The target, a lipocalin family protein from Flavobacterium (possibly a single domain of it): MIPLESKWDLVKVGTVVDGVENLTDPPQNASGCRKDYLDLKLDNTATMGDYDSTISACALTETKGIYSRSHNDLTISISGTTQVSDIMNLTNKELKLKNKATGVISVYSR

The starting binder, a 113-residue nanobody: EVQLVESGGGVVQPGGSLRLSCVASRIFRRLYVTAWYRQTPGNQRDWLATITYNGGTDYADSVKGRFTVSRDNAKNTVYLQMNSLRPEDTALYYCRDLLYDYWGQGTLVTVSS

Backbone model:
Amino acid sequence: MIPLESKWDLVKVGTVVDGVENLTDPPQNASGCRKDYLDLKLDNTATMGDYDSTISACALTETKGIYSRSHNDLTISISGTTQVSDIMNLTNKELKLKNKATGVISVYSR
Amino acid sequence: EVQLVESGGGVVQPGGSLRLSCVASRIFRRLYVTAWYRQTPGNQRDWLATITYNGGTDYADSVKGRFTVSRDNAKNTVYLQMNSLRPEDTALYYCRDLLYDYWGQGTLVTVSS
């Protein structure tokens, strides 16, 4: 069984362009700041961490909420907004999500 | 608290051009996957174009060939160049950050003779 519950670091972001995934590294991954992350805990809390790589202090903004999983649907509710993603891939090292509403693809690693 | 700020709207004659800009209110936040939408009264917001950080673009059929989305990563700004404007392009134009789902307050474009 591959656990979903982990702190997942964001390593690729993009969307589908002309039927093909167009994914890039987040710019902050080259900045010396820590990576943005999605922390999914066993108690069903979810935390999104967002580092501002454009300042020397790498200011972190955390937003907290809850998540649930139904088969390959991951639902995250943070700050009154609910987003549902397809779990496109889940391995010991990778979580790949596609947001159902926006089509944004996010790839995380641990 | 990140907000997106659109600018560049105004009144233009049919056939004219406008360039809209989108920036994050916190100058140090990166615009990553950004989309433009527009809205007329009583209707939902219509998607127009999307741009990724490395410049990948996609367009709605209704604007393809007339509108161009672009970005200047040094200025952390996304643009919408609108050419050959028509009266049906009159709308409130929004940018949206698709990664964190932020919207701006919109900038009004009016195309009339």

The site lay mostly on the target's strands, with hydrophobic L10, V13, M48 and V104, the stretch from G14 to T24, and acidic D50 and D52. P27 sat in a helix, and D18, D36 and T102 in loops. The binder's CDR1 reached the acidic residues, CDR2 lay by N22 and T24, and CDR3 met the hydrophobic group.

All structures and outcomes here were predicted computationally, and none was tested by experiment. Each round mutated the incumbent, the best design so far. Numbering is sequential along each chain, not by an antibody scheme.

## Round 1: Y32V, Y53D, G56L

Y32V and Y53D, with G56L, made the modelled interaction weaker. Both tyrosines had rested against the target's P27, and aromatic rings pair well with proline. Losing them may have hurt, but the mutant had no reliable pose and the three effects could not be separated.

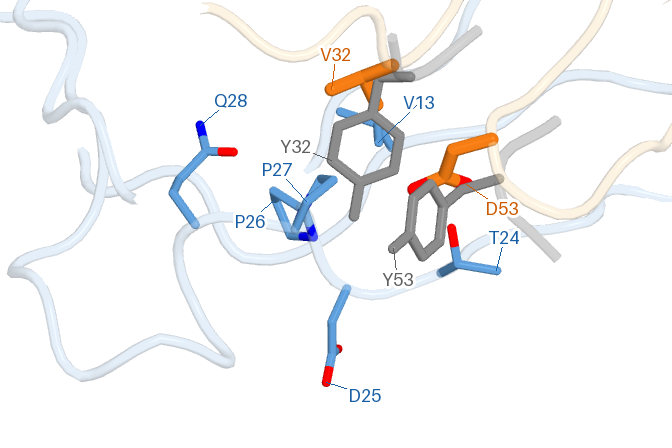
Y32V and Y53D near the target's P26 and P27, with old side chains gray, new ones orange and target residues blue. The close-ups each come from a single predicted structure, whose polar contacts are dashed; a bond that most other predictions lack is treated as absent in the text.

## Round 2: G56A

G56A left the modelled interface about as good as before, and was not kept. Like glycine, alanine at this CDR2 position only grazed the target's V17 and N22, so the extra methyl group seemed merely tolerated.

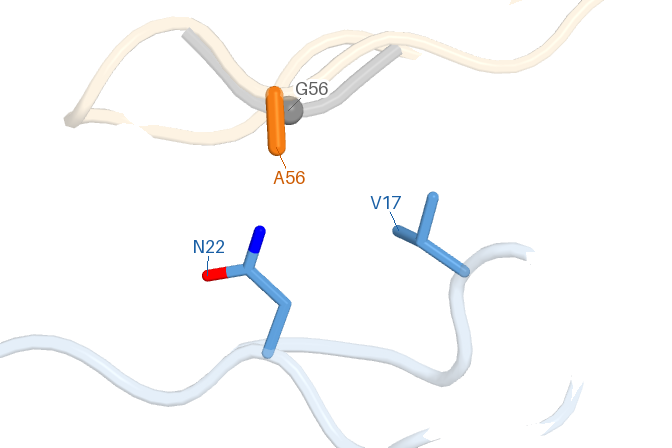
G56A beside the target's V17 and N22.

## Round 3: L98I, L99P

Together, L98I and L99P in CDR3 were computed to be unfavorable. L98 had leaned on the target's T102 and V104, and L99 on its V13. Proline restricts the backbone and might have distorted the loop, though the mutant's placement was too uncertain to tell.

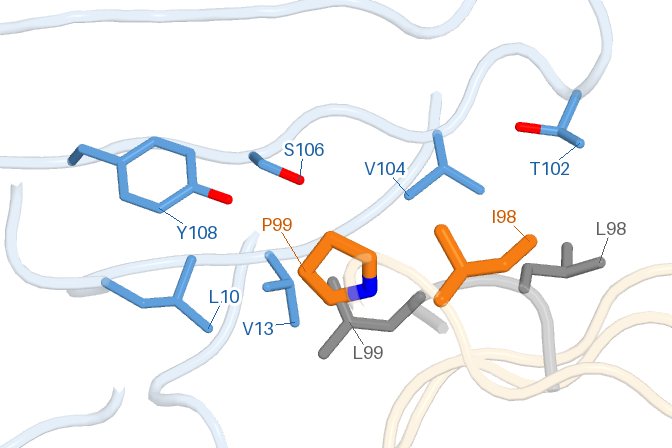
L98I and L99P near the target's V13, T102 and V104.

## Round 4: R96L

With R96L, the modelled interface deteriorated. This CDR3 arginine had only brushed the target's T102, and the mutant gave no dependable pose, so the contacts did not explain the loss.

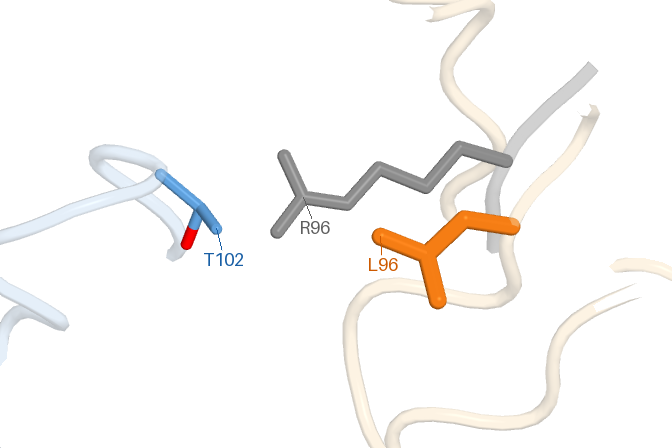
R96L near the target's T102.

## Round 5: F28Q, L98A

F28Q with L98A made little difference to the modelled interaction, and the incumbent stayed. F28 had lain against the target's T54 and I55, and L98 against its T102 and V104. Since the mutant could not be placed confidently, this was poor evidence that either side chain was dispensable.

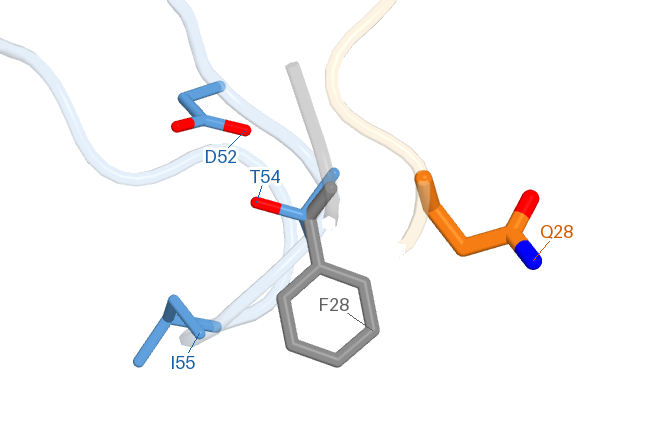
F28Q near the target's D52, T54 and I55.

## Round 6: T52V, G56A

The modelled interface improved with T52V and G56A, and both were carried forward. Threonine to valine swaps a hydroxyl for a methyl, yet V52 only skimmed the target's T24, and A56 had no consistent partner.

Elsewhere, the binder's V33 reached the target's V104, and the binder's L98 backbone hydrogen-bonded to the target's T102. The binder's D58 no longer sat close to the like-charged target D18, although its N54 lost a hydrogen bond. The benefit may have come from this resettling. G56A alone had been neutral, but T52V was never tested alone.

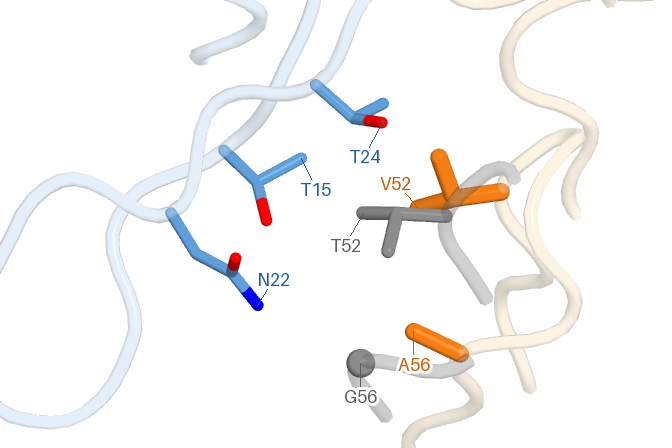
T52V and G56A near the target's T15, N22 and T24.

## Round 7: Y100F, D101N

Y100F and D101N were computed to be roughly neutral and were not retained. F100 preserved the tyrosine's contact with the target's M48 and its backbone hydrogen bond to the target's Q83, neither of which needs a hydroxyl. N101, like aspartate, touched the target's T102.

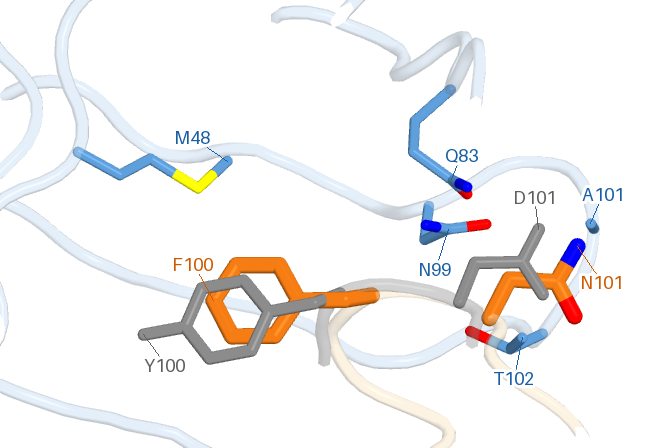
Y100F and D101N by the target's M48, Q83 and T102.

## Round 8: R29S

After R29S, the modelled interaction was essentially unchanged, so the incumbent stood. R29 had made a backbone hydrogen bond with the target's D50, whereas serine hardly reached D50 or neighboring D52. Even beside these acids, the arginine appeared replaceable.

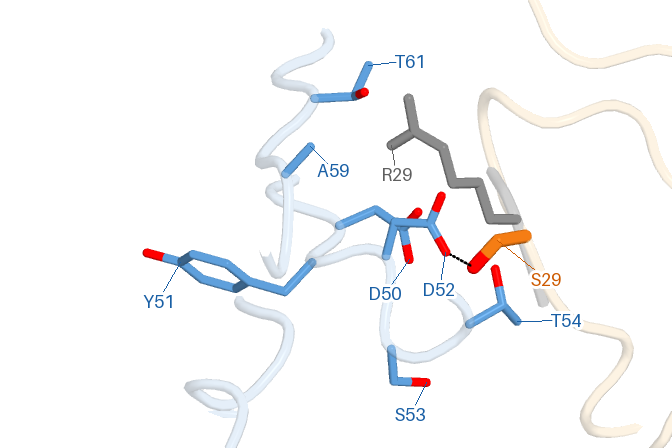
R29S near the target's D50 and D52.

## Round 9: L99F

L99F made the modelled interaction stronger and joined the incumbent. Leucine had contacted the target's V13 and V104, while phenylalanine spanned its L10, V13 and M48. The larger ring probably covered this hydrophobic patch more fully. The binder's N54 also regained its hydrogen bond to the target's N22, though the close approach of binder D58 to target D18 returned.

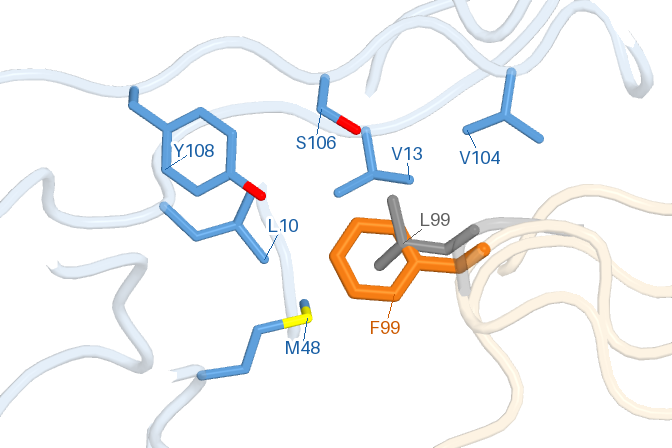
L99F among the target's L10, V13, M48 and V104.

## Round 10: T57A

T57A in CDR2 was computed to be favorable and was kept. Both threonine and alanine made only glancing contact with the target's V17. The binder's D101 returned to the target's T102, but the contacts offered no clear reason for the gain.

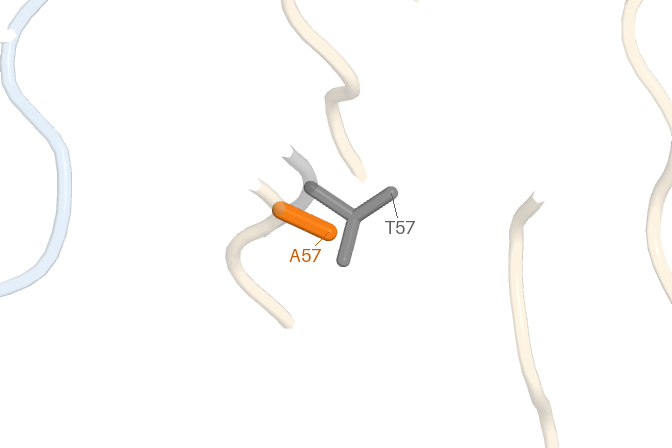
T57A, with no target residue close enough to be drawn.

## Round 11: R29K, D101Y

Combining R29K with D101Y made the modelled interaction much weaker. In this incumbent R29 had formed a salt bridge with the target's D50, but lysine lay against the target's T54 instead. Y101 spread across the target's Q83, N99 and T102, hydrogen-bonding to N99, while the binder's L98 lost its backbone bond to T102. The new contacts apparently did not make up for those displaced.

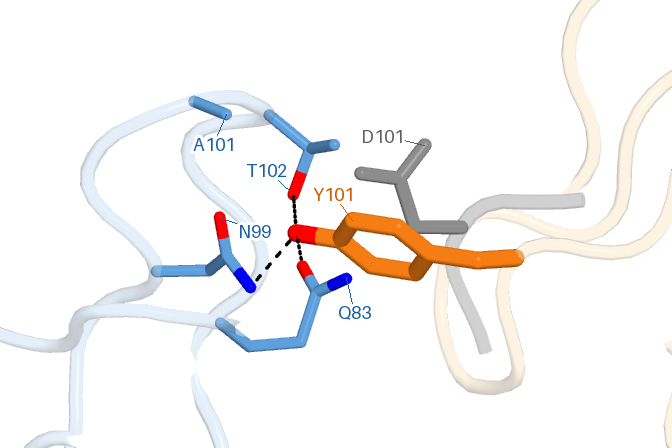
D101Y near the target's Q83, N99 and T102.

## Round 12: V33L

The modelled interface deteriorated sharply with V33L. Valine in CDR1 had sat against the target's G14, T15 and V104. Leucine kept these partners and added V13, so nothing was obviously missing. One inference is that the longer side chain crowded a close fit against the strand.

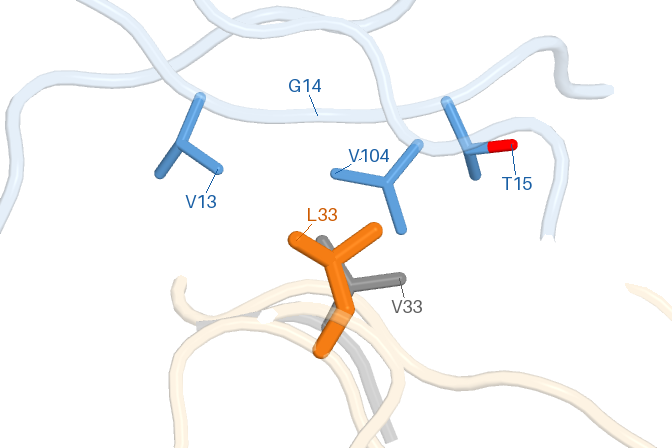
V33L against the target's V13, G14, T15 and V104.

## Round 13: A56L, L98D, F99L

The trio A56L, L98D and F99L was computed to be strongly unfavorable, with no trustworthy pose. F99L undid the gain of round 9, L98D put a charge where leucine had met the target's T102 and V104, and A56L added bulk near its V17. Any of these could have contributed.

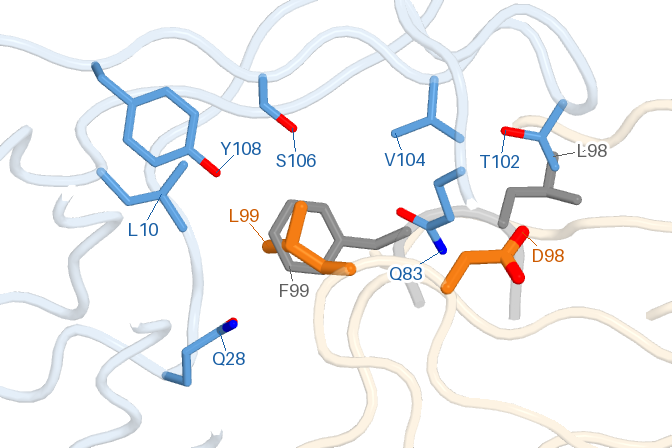
L98D and F99L near the target's L10, T102 and V104.

## Round 14: N54W, R96T, Y100F

N54W, R96T and Y100F left the modelled interaction far weaker and the pose unresolved. N54 had hydrogen-bonded to the target's N22 and touched its T24, a role that bulky tryptophan may not fill. Y100F had been tolerated in round 7, which cast suspicion on the other two without settling it.

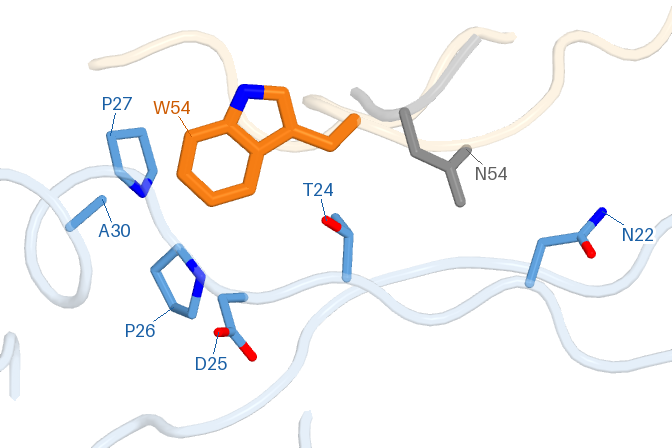
N54W near the target's N22 and T24.

## Round 15: F28K, R29S, Y32L

Three CDR1 mutations, F28K, R29S and Y32L, improved the modelled interface and became part of the incumbent. F28 had touched the target's D52, whereas K28 lay against its D50. S29 gave up the salt bridge to that same D50. L32 kept the tyrosine's contacts with the target's V13 and P27, but not with P26 or D36.

Lysine may have taken over as the positive charge near the acids, and leucine suits nonpolar neighbors. R29S had been neutral earlier, and neither other mutation was isolated, so the credit belonged to the set.

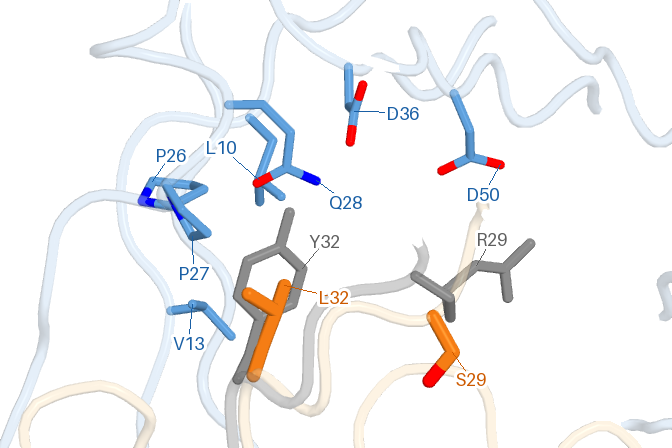
Y32L and R29S near the target's V13, P27, D36 and D50.

## Round 16: Y53D

On its own, Y53D was computed to be highly unfavorable. Aspartate still touched the target's P27, but a small charged group is probably a poor substitute for a ring against proline. The binder's K28 and R30 also lost their links to the target's D50 and S53, respectively.

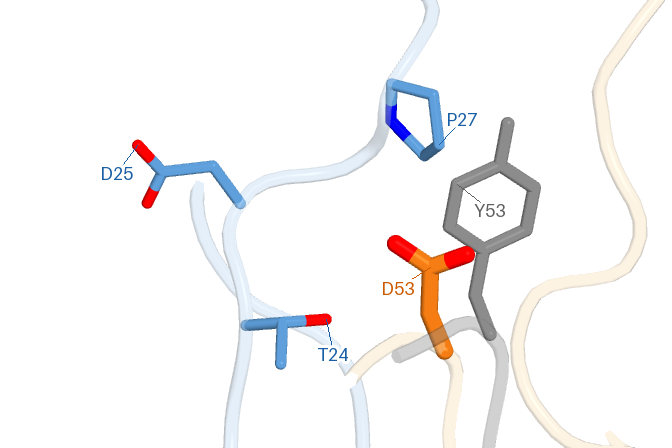
Y53D beside the target's T24, D25 and P27.

## Round 17: R30M

R30M weakened the modelled interaction. Methionine kept the arginine's contact with the target's P27 but lost its hydrogen bond to the target's S53, suggesting that the polar tip mattered at this CDR1 position.

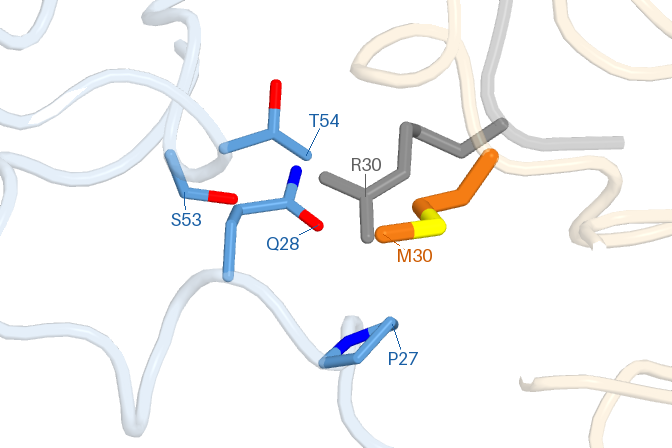
R30M near the target's P27 and S53.

## Round 18: V33F, N54V, F99I

With V33F, N54V and F99I, the modelled interface deteriorated greatly. The binder shifted, and F33 left the target's V104 and extended to its N22 and T24. V54 could not hydrogen-bond to the target's N22, and I99 lost the target's L10, M48 and Q83. Crowding at position 33 would fit round 12, but the causes were entangled.

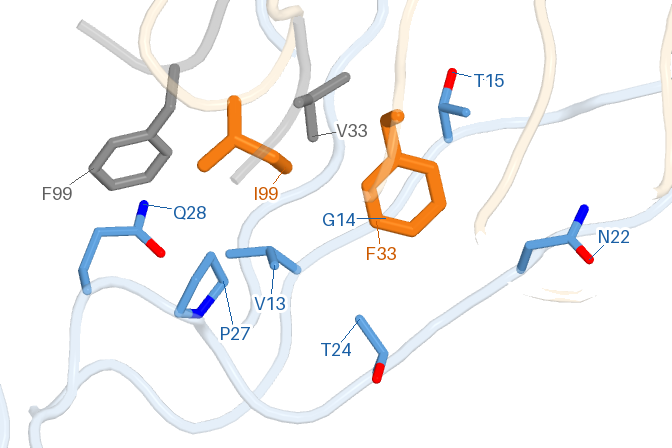
V33F and F99I near the target's V13, G14, T15 and P27.

## Round 19: L32I, N54S

L32I paired with N54S gave a weaker modelled interaction. I32 kept the target's V13 and P27 and added P26, while S54 preserved the hydrogen bond to the target's N22 but lost its T24. The binder's R30 traded the target's P27 and S53 for salt bridges with D36 and D50, and the binder's K28 lost D50. Those new salt bridges evidently did not compensate.

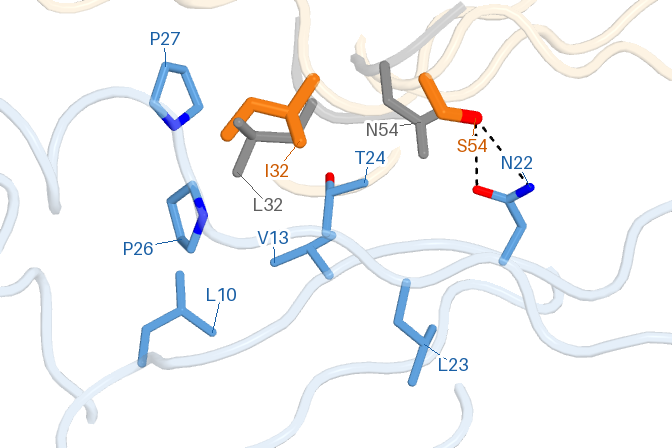
L32I and N54S near the target's V13, N22, T24 and P27.

## What this target wants

The best design came from round 15 and carried F28K, R29S, Y32L, T52V, G56A, T57A and L99F. Its modelled interface was far better than the starting one and was predicted with confidence.

Its sequence: EVQLVESGGGVVQPGGSLRLSCVASRIKSRLLVTAWYRQTPGNQRDWLATIVYNGAADYADSVKGRFTVSRDNAKNTVYLQMNSLRPEDTALYYCRDLFYDYWGQGTLVTVSS

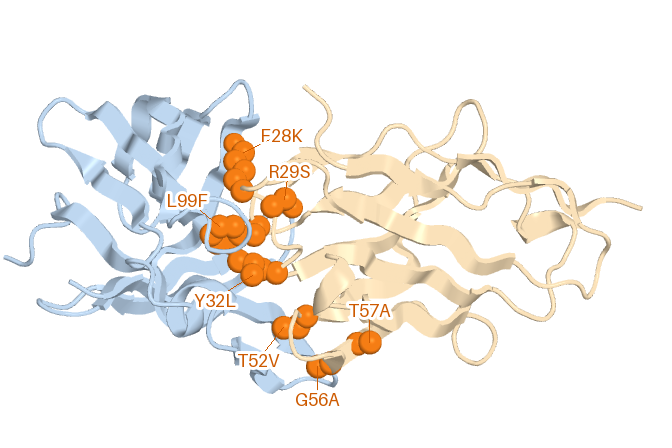
The final complex, with the target pale blue, the binder pale orange and side chains that differ from the start as orange spheres.

The predictions favored a hydrophobic CDR3, most clearly phenylalanine at binder position 99 over the target's L10, V13 and M48. It was flanked by L98, against the target's T102 and V104, and by an aromatic residue at 100, against the target's M48.

Around the target's P27, they favored tyrosine at binder position 53 and arginine at 30, which also reached the target's S53. Along the strands, compact valine suited binder position 33, and asparagine at 54 met the target's N22 and T24. The binder's K28, L32, V52 and A56 were supported only in combinations, and A57 helped for unclear reasons.

The predictions argued against extra bulk at binder position 33, aspartate at 53, methionine at 30 and leucine in place of R96. Added contacts or salt bridges were no guarantee of a better modelled interface.